Client: The target is an anti-anti-sigma factor from Bacillaceae: MNKISIVAKYLTDNSELLAIKIVDDILQRLEIELPKEELTYYNGVYKEFIEFLAESITLNENKVPHGFIEMSKKNGERQAALKGRISSMIGRYPAIRLGFIEQITKISTEHGLSTEDTVTLNKTVSYMLDVSVTETILAFERQTDNLLDEREREINEKQRAINELSAPIVPIQDGIAILPLIGSVDSERVEHILNKVLPDIPRLKVEYLIIDFSGIVTINTDVARHLFRVYDVLRLLGINVLFTGIRPDLATKAISGGIDFSSIKTFANVKQAIENIK

The starting design is a 65-residue minibinder: SRRRRRRRRMTKKERKLEERLPRLYKEAFKAASKQIKKNGENSEEFDEKLEKLRKEVKEVKRKLQ

Modelled complex:
Amino acid sequence: MNKISIVAKYLTDNSELLAIKIVDDILQRLEIELPKEELTYYNGVYKEFIEFLAESITLNENKVPHGFIEMSKKNGERQAALKGRISSMIGRYPAIRLGFIEQITKISTEHGLSTEDTVTLNKTVSYMLDVSVTETILAFERQTDNLLDEREREINEKQRAINELSAPIVPIQDGIAILPLIGSVDSERVEHILNKVLPDIPRLKVEYLIIDFSGIVTINTDVARHLFRVYDVLRLLGINVLFTGIRPDLATKAISGGIDFSSIKTFANVKQAIENIK
Amino acid sequence: SRRRRRRRRMTKKERKLEERLPRLYKEAFKAASKQIKKNGENSEEFDEKLEKLRKEVKEVKRKLQ
Repeated sequence: MNKISIVAKYLTDNSELLAIKIVDDILQRLEIELPKEELTYYNGVYKEFIEFLAESITLNENKVPHGFIEMSKKNGERQAALKGRISSMIGRYPAIRLGFIEQITKISTEHGLSTEDTVTLNKTVSYMLDVSVTETILAFERQTDNLLDEREREINEKQRAINELSAPIVPIQDGIAILPLIGSVDSERVEHILNKVLPDIPRLKVEYLIIDFSGIVTINTDVARHLFRVYDVLRLLGINVLFTGIRPDLATKAISGGIDFSSIKTFANVKQAIENIK
Repeated sequence: SRRRRRRRRMTKKERKLEERLPRLYKEAFKAASKQIKKNGENSEEFDEKLEKLRKEVKEVKRKLQ
């Protein structure tokens, strides 16, 4: 049995005690203390690390056992779930590396390993630590991607609910109705108005439609242009369209979008628009 | 009574014509929605479709008078 096989057996047989010793050394280098639950967890992680190291050094290649990769993924996912900073997790690795190098060199010397074998053993340790760093980074990236997807889905659900709660066309007198625009109007809101709101016009027997802009918080130039295209369609279908509540800043954006207000009946408020119809 | 006179006296034929209007309006607004999504591409096709729908709406309204 060669000296490397003897060291591999020593690592396996003493993995629990060596893990405790290495974790203690790492904590001293970092000048931190851990709760018992965390200390027990890391003693277990580094016990397994040492056992995989023993398995890896009996292989003739720079390869790690598949079980180590799975352990590294699980530990990385645990670290990401604790909502710590990735920089804090990665920042511990210099101390971890030094602790392992010191202990492995001591074991190599005690078992009479050559300088070449000691370097090979420490290269294996360093490679395994790099795998652990990589899997930790990947776990944080997956968590971030999942969070972004959840946020996008939540935004879409809220926008859909806003569209469903948007005021329908509001009849106020025979042949007269109001379409109030409240809040922010984006392209999805305009599409909803076109496909779900305006088709009710014939059922409601609307002859005059007042589009009231007084409740608008924001609108961009492209959306303003699309709303005025809606005006053109309504006019061509025989609906008399009146605009109310257009503020100067909205009028400026509409002009920048190529809208000609000279042909459009506009009023300060709904009351004035109704008075003009009569 | 008097307030319901027109609705109650619509013929079956007039009721079917009135039911066409929502479909025509919906088709016009759907065409407008497609035009907006294309940023104005195919505007000649859109104009032709809208003019056809305008004529159909005008004819239905005339028959309901």

How does it sit?

Consultant: The helical binder has no reliable placement on the target. Structures here are computed rather than measured, as is each verdict on whether binding rises, falls or holds. Each mutant is compared with the parent sequence, the best design so far. Residues numbered up to 65 are the binder's, and higher numbers are the target's.

Client: What about Lys37Glu in the second helix with Arg54Tyr in the third?

Consultant: Neither old residue has a known partner. The mutant comes out behind in the prediction. It also lacks a dependable pose, so contacts cannot explain why.

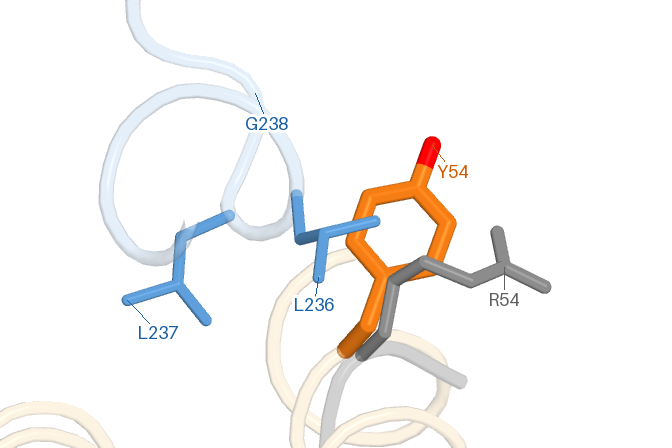
Arg54Tyr near target Leu236, Leu237 and Gly238, with the old side chain gray, the new one orange and the target's residues blue. Only one of the repeated predictions is pictured each time, with dashes for its possible hydrogen bonds; a bond that most other predictions lack is treated as absent in the text.

Client: And Tyr25Met with Val57Leu?

Consultant: These also lie in the second and third helices, with no established contacts. The pair scores below the parent sequence. Its placement stays uncertain, leaving the cause open.

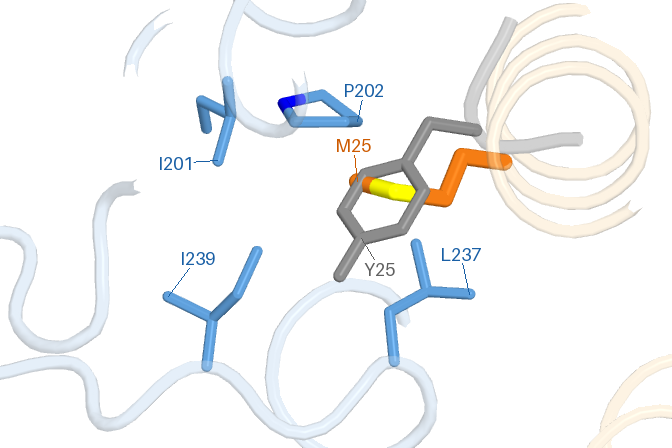
Tyr25Met near target Ile201, Pro202, Leu237 and Ile239.

Client: Glu18Asp with Leu21Gly?

Consultant: Both are in the second helix, again without assignable partners. These swaps are expected to hurt. No clear pose emerges, though aspartate and glycine both favor helices less than the residues they replace, which may matter.

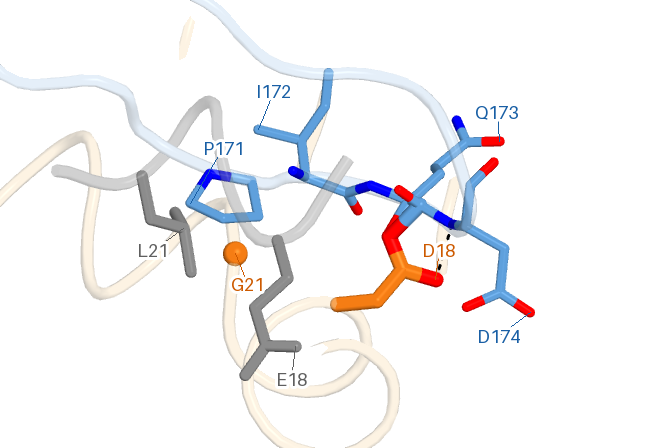
Glu18Asp and Leu21Gly near target Pro171, Ile172, Gln173 and Asp174, with the old binder overlaid on the new pose.

Client: What do Pro22Glu and Gln35Leu do?

Consultant: They replace second-helix residues whose partners are likewise unknown. The modelled interaction gets much stronger, and this mutant becomes the parent sequence. A definite pose appears, with Glu22 against target Pro202 and Leu35 against Arg229. Removing proline may regularize the helix, while leucine can cover the hydrocarbon part of arginine, but their contributions cannot be separated.

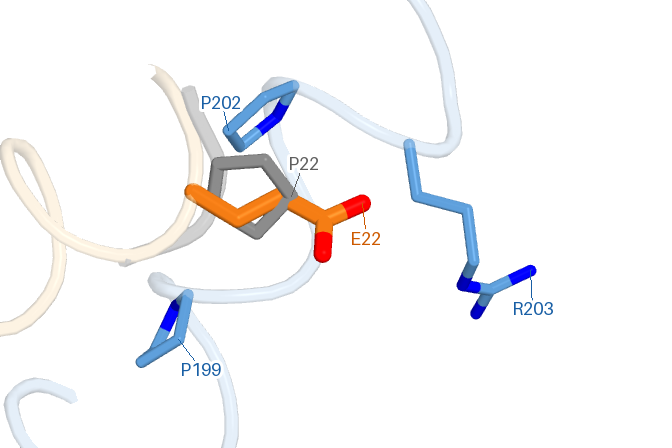
Pro22Glu beside target Pro199, Pro202 and Arg203.

Client: How about Ser33Ala with Lys37Arg?

Consultant: On the same helix, Ser33 rests on target Leu194 and hydrogen-bonds to Asn195, while Lys37 lies against Glu191. The mutant comes out ahead in the prediction, and both swaps carry forward. Ala33 keeps the Leu194 contact without the hydrogen bond, and Arg37 stays against Glu191. Alanine plausibly suits both the helix and its nonpolar neighbor, and arginine retains a positive charge beside the acid. Either could be responsible.

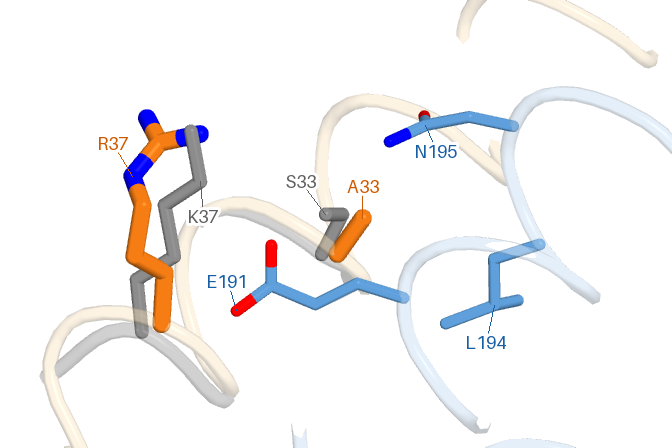
Ser33Ala and Lys37Arg beside target Glu191, Leu194 and Asn195.

Client: Phe29Trp together with Ala33Leu?

Consultant: Phe29, midway along that helix, nestles among target Leu194, Leu198, Pro199, Val233, Leu234 and Leu237, and Ala33 shares Leu194. This mutant scores far below the parent sequence. The pose becomes unreliable, perhaps because enlarging neighboring side chains overfills a snug hydrophobic site.

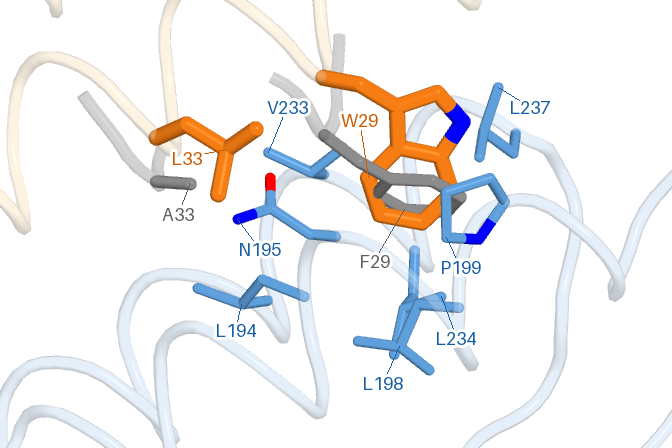
Phe29Trp and Ala33Leu amid target residues including Leu194, Leu198, Val233 and Leu237.

Client: What happens with Glu22Phe and Lys61Asn?

Consultant: Glu22 touches target Pro202, and Lys61, in the third helix, hydrogen-bonds to the backbone of Leu237. The modelled interaction gets much weaker. The binder loses its clear placement. Asparagine may be too short to reach that backbone, or phenylalanine may suit a site near charged residues poorly.

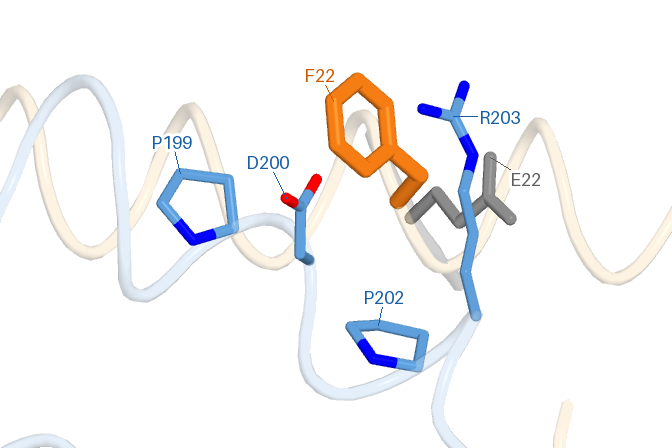
Glu22Phe near target Pro199, Asp200, Pro202 and Arg203.

Client: And Ala33Tyr with Gly40Trp?

Consultant: Ala33 sits against target Leu194, while Gly40, in the loop after the second helix, hydrogen-bonds through its backbone to Arg229. The pair is expected to hurt badly. No trustworthy pose remains. Tyrosine could crowd Leu194, and tryptophan could disfavor a loop shape that glycine allows.

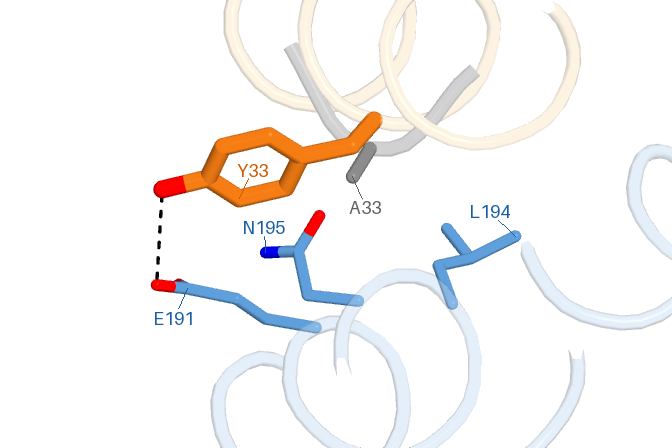
Ala33Tyr near target Glu191, Leu194 and Asn195.

Client: Lys30Arg with Asn42Tyr?

Consultant: Lys30, on the second helix, only grazes target Asn195, and the loop's Asn42 hydrogen-bonds to Arg229. In the prediction, the mutant comes out behind. Arg30 still just brushes Asn195, Tyr42 bonds to Asp232 instead, and Arg37 gains a backbone hydrogen bond with Glu191. Losing contact with Arg229 may cost more than the new bonds supply.

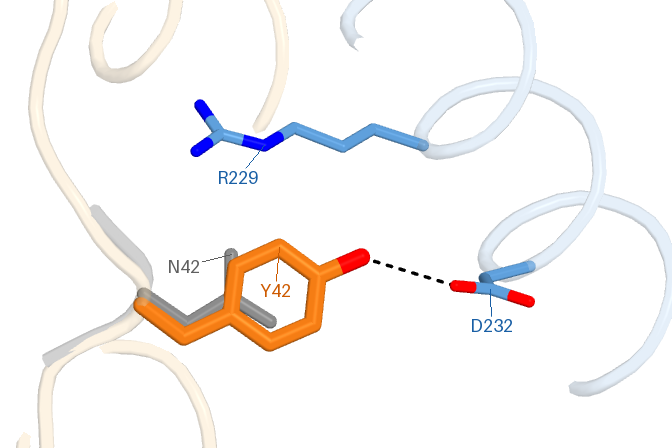
Asn42Tyr beside target Arg229 and Asp232.

Client: What about Glu41Gln and Phe46Leu?

Consultant: Glu41, in the loop, lightly touches target Arg229, and Phe46, in the third helix, skims Val233. The mutant scores below its parent sequence. Neither replacement keeps a steady contact. Even at the fringe, a negative charge near arginine or a large ring near valine may be useful.

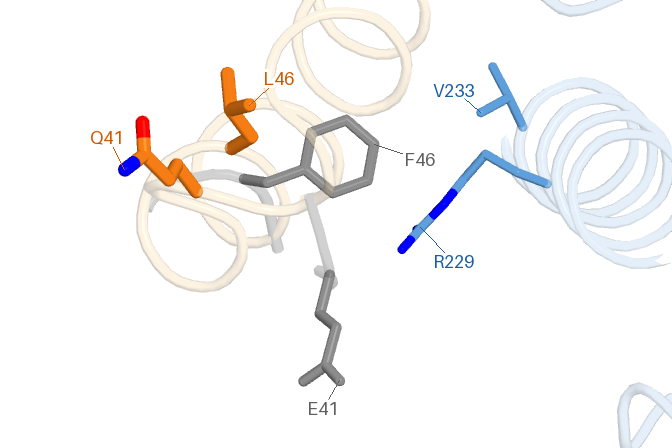
Phe46Leu and Glu41Gln near target Arg229 and Val233.

Client: Ala33Leu paired with Ile36Tyr?

Consultant: Ala33 meets target Leu194, and Ile36, a turn further along, leans on His226. Here the modelled interaction becomes far weaker. The placement is again uncertain. Every mutant with a bulky residue at 33 has lost its pose, suggesting little room there, although each carries another swap.

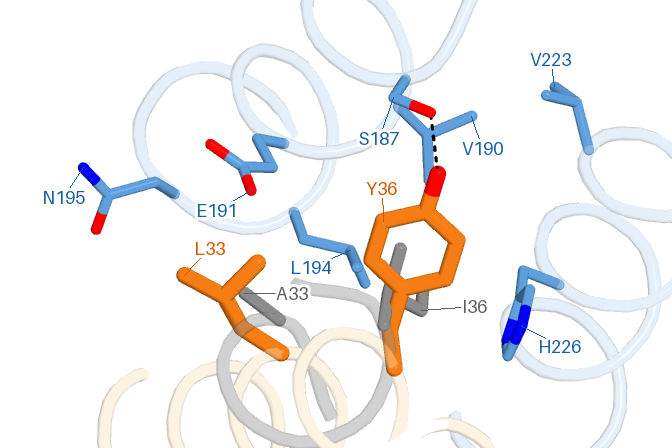
Ile36Tyr and Ala33Leu near target Val190, Glu191, Leu194 and His226.

Client: How do Glu22Gln and Arg54Met fare?

Consultant: Glu22 lies against target Pro202, and Arg54 against Leu236. The mutant comes out far behind in the prediction. Met54 still meets Leu236, but Gln22 makes only glancing contact with Pro199, Pro202 and Arg203. Glutamate's charge may matter near Arg203, which would also fit the phenylalanine result. However, no salt bridge is seen there, and losing Arg54 could contribute.

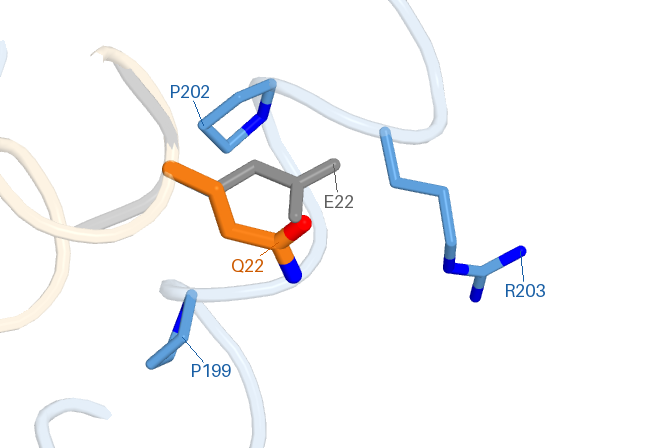
Glu22Gln beside target Pro199, Pro202 and Arg203.

Client: And Tyr25Met with Asn42Pro?

Consultant: Tyr25 presses against target Ile201, Pro202, Leu237 and Ile239 and hydrogen-bonds to the Leu237 backbone. Asn42 bonds to Arg229. These swaps are expected to help, and both enter the parent sequence. The hydrogen bonds go, but Met25 keeps the same nonpolar neighbors, and Pro42 rests on Arg229. Flexible methionine may fit the patch well, or proline may steady the loop while keeping the contact that Tyr42 loses. Tyr25Met also appears in an earlier mutant that falls behind, with another partner swap and no settled pose, so its own effect is unclear.

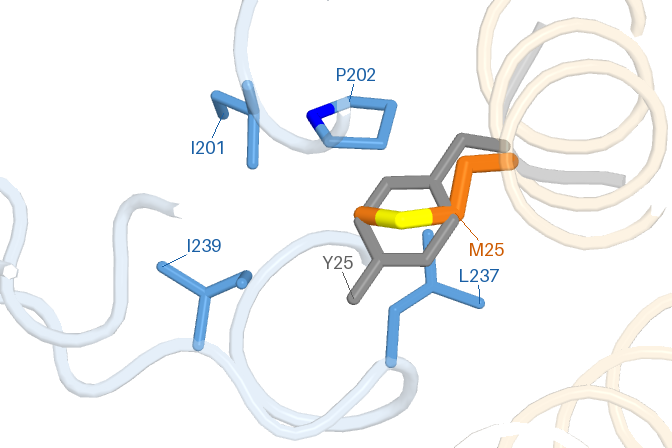
Tyr25Met beside target Ile201, Pro202, Leu237 and Ile239.

Client: Glu14Asp with Lys34Asp?

Consultant: Both are second-helix positions without steady target contacts. The mutant scores about level with the parent sequence, which stays. Neither aspartate engages the target, probably explaining the tolerance. Binder Leu50 gains contact with Leu236, to no evident benefit.

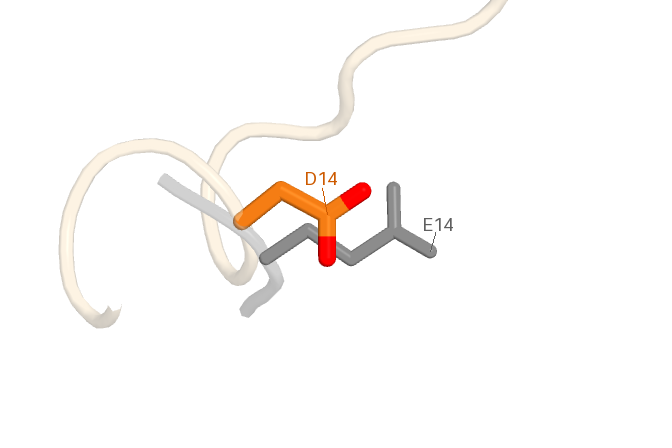
Glu14Asp, with no target residue close enough to draw.

Client: What about Phe29Val and Ile36Ser?

Consultant: Phe29 occupies the hydrophobic site between target Leu194 and Leu237, and Ile36 contacts His226. The modelled interaction weakens sharply. The binder no longer settles into a clear pose. Both swaps remove nonpolar bulk, probably leaving gaps. Since mutants enlarging either position also fall far behind, a close fit may matter more than size alone.

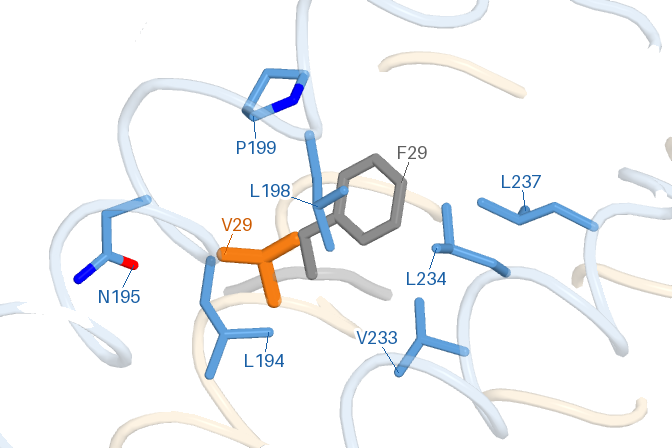
Phe29Val amid target residues including Leu194, Leu198, Val233 and Leu237.

Client: Arg2Trp with Ser43Asp?

Consultant: Arg2, in the first helix, and Ser43, in the loop, have no lasting target contacts. Predicted binding is essentially unchanged, and neither swap is kept. Trp2 touches target Asp174, while Asp43 stays clear. A contact so far from the hydrophobic site seems to add little.

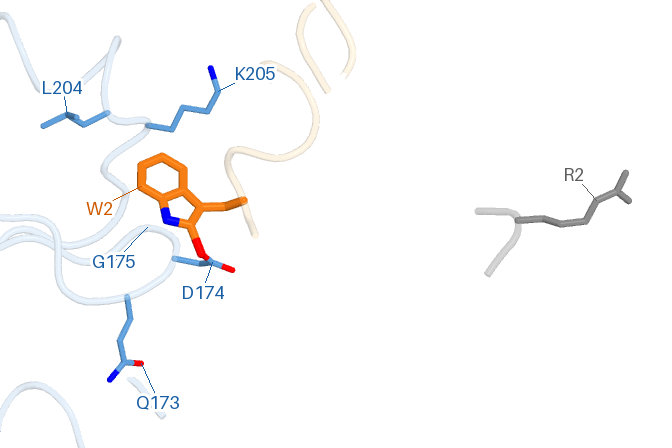
Arg2Trp near target Gln173, Asp174, Gly175, Leu204 and Lys205, with the old binder overlaid on the new pose.

Client: Which design is best overall?

Consultant: The one combining Pro22Glu, Tyr25Met, Ser33Ala, Gln35Leu, Lys37Arg and Asn42Pro. It comes out far ahead of the start in the prediction, with a confidently modelled interface.

Its sequence is: SRRRRRRRRMTKKERKLEERLERLMKEAFKAAAKLIRKNGEPSEEFDEKLEKLRKEVKEVKRKLQ

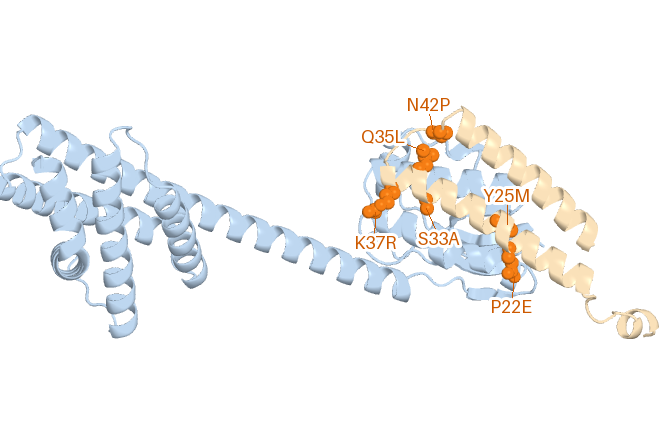
The whole final complex, with the target pale blue, the binder pale orange and side chains that differ from the start as orange spheres.

Client: What does this target want from a binder?

Consultant: The predictions favor an unbroken helix laid across a hydrophobic patch on the target's helices. Phe29 fills the center, and Met25 covers Ile201, Pro202, Leu237 and Ile239. Small residues allow a close approach, with Ala28 against Leu237, and Ala32 and Ala33 against Leu194. Medium-sized nonpolar side chains suit the flanks: Leu21 on Pro202, Leu35 on Arg229 and Ile36 on His226.

Around the rim, they favor Glu22 beside Pro202, and complementary charges: in the final model Glu18 forms a salt bridge with target Lys205, as does Arg37 with Glu191. In the loop, Asn39 hydrogen-bonds to Arg225 and Pro42 rests on Arg229. From the third helix, long side chains reach across, Arg54 to Leu236 and Lys61 to the Leu237 backbone.

The predictions discourage bulk at 33 or 40, resizing 29 or 36, proline or loss of the acid at 22, and giving up contact with Arg229. Because every mutant pairs its swaps, each single-position preference remains an inference.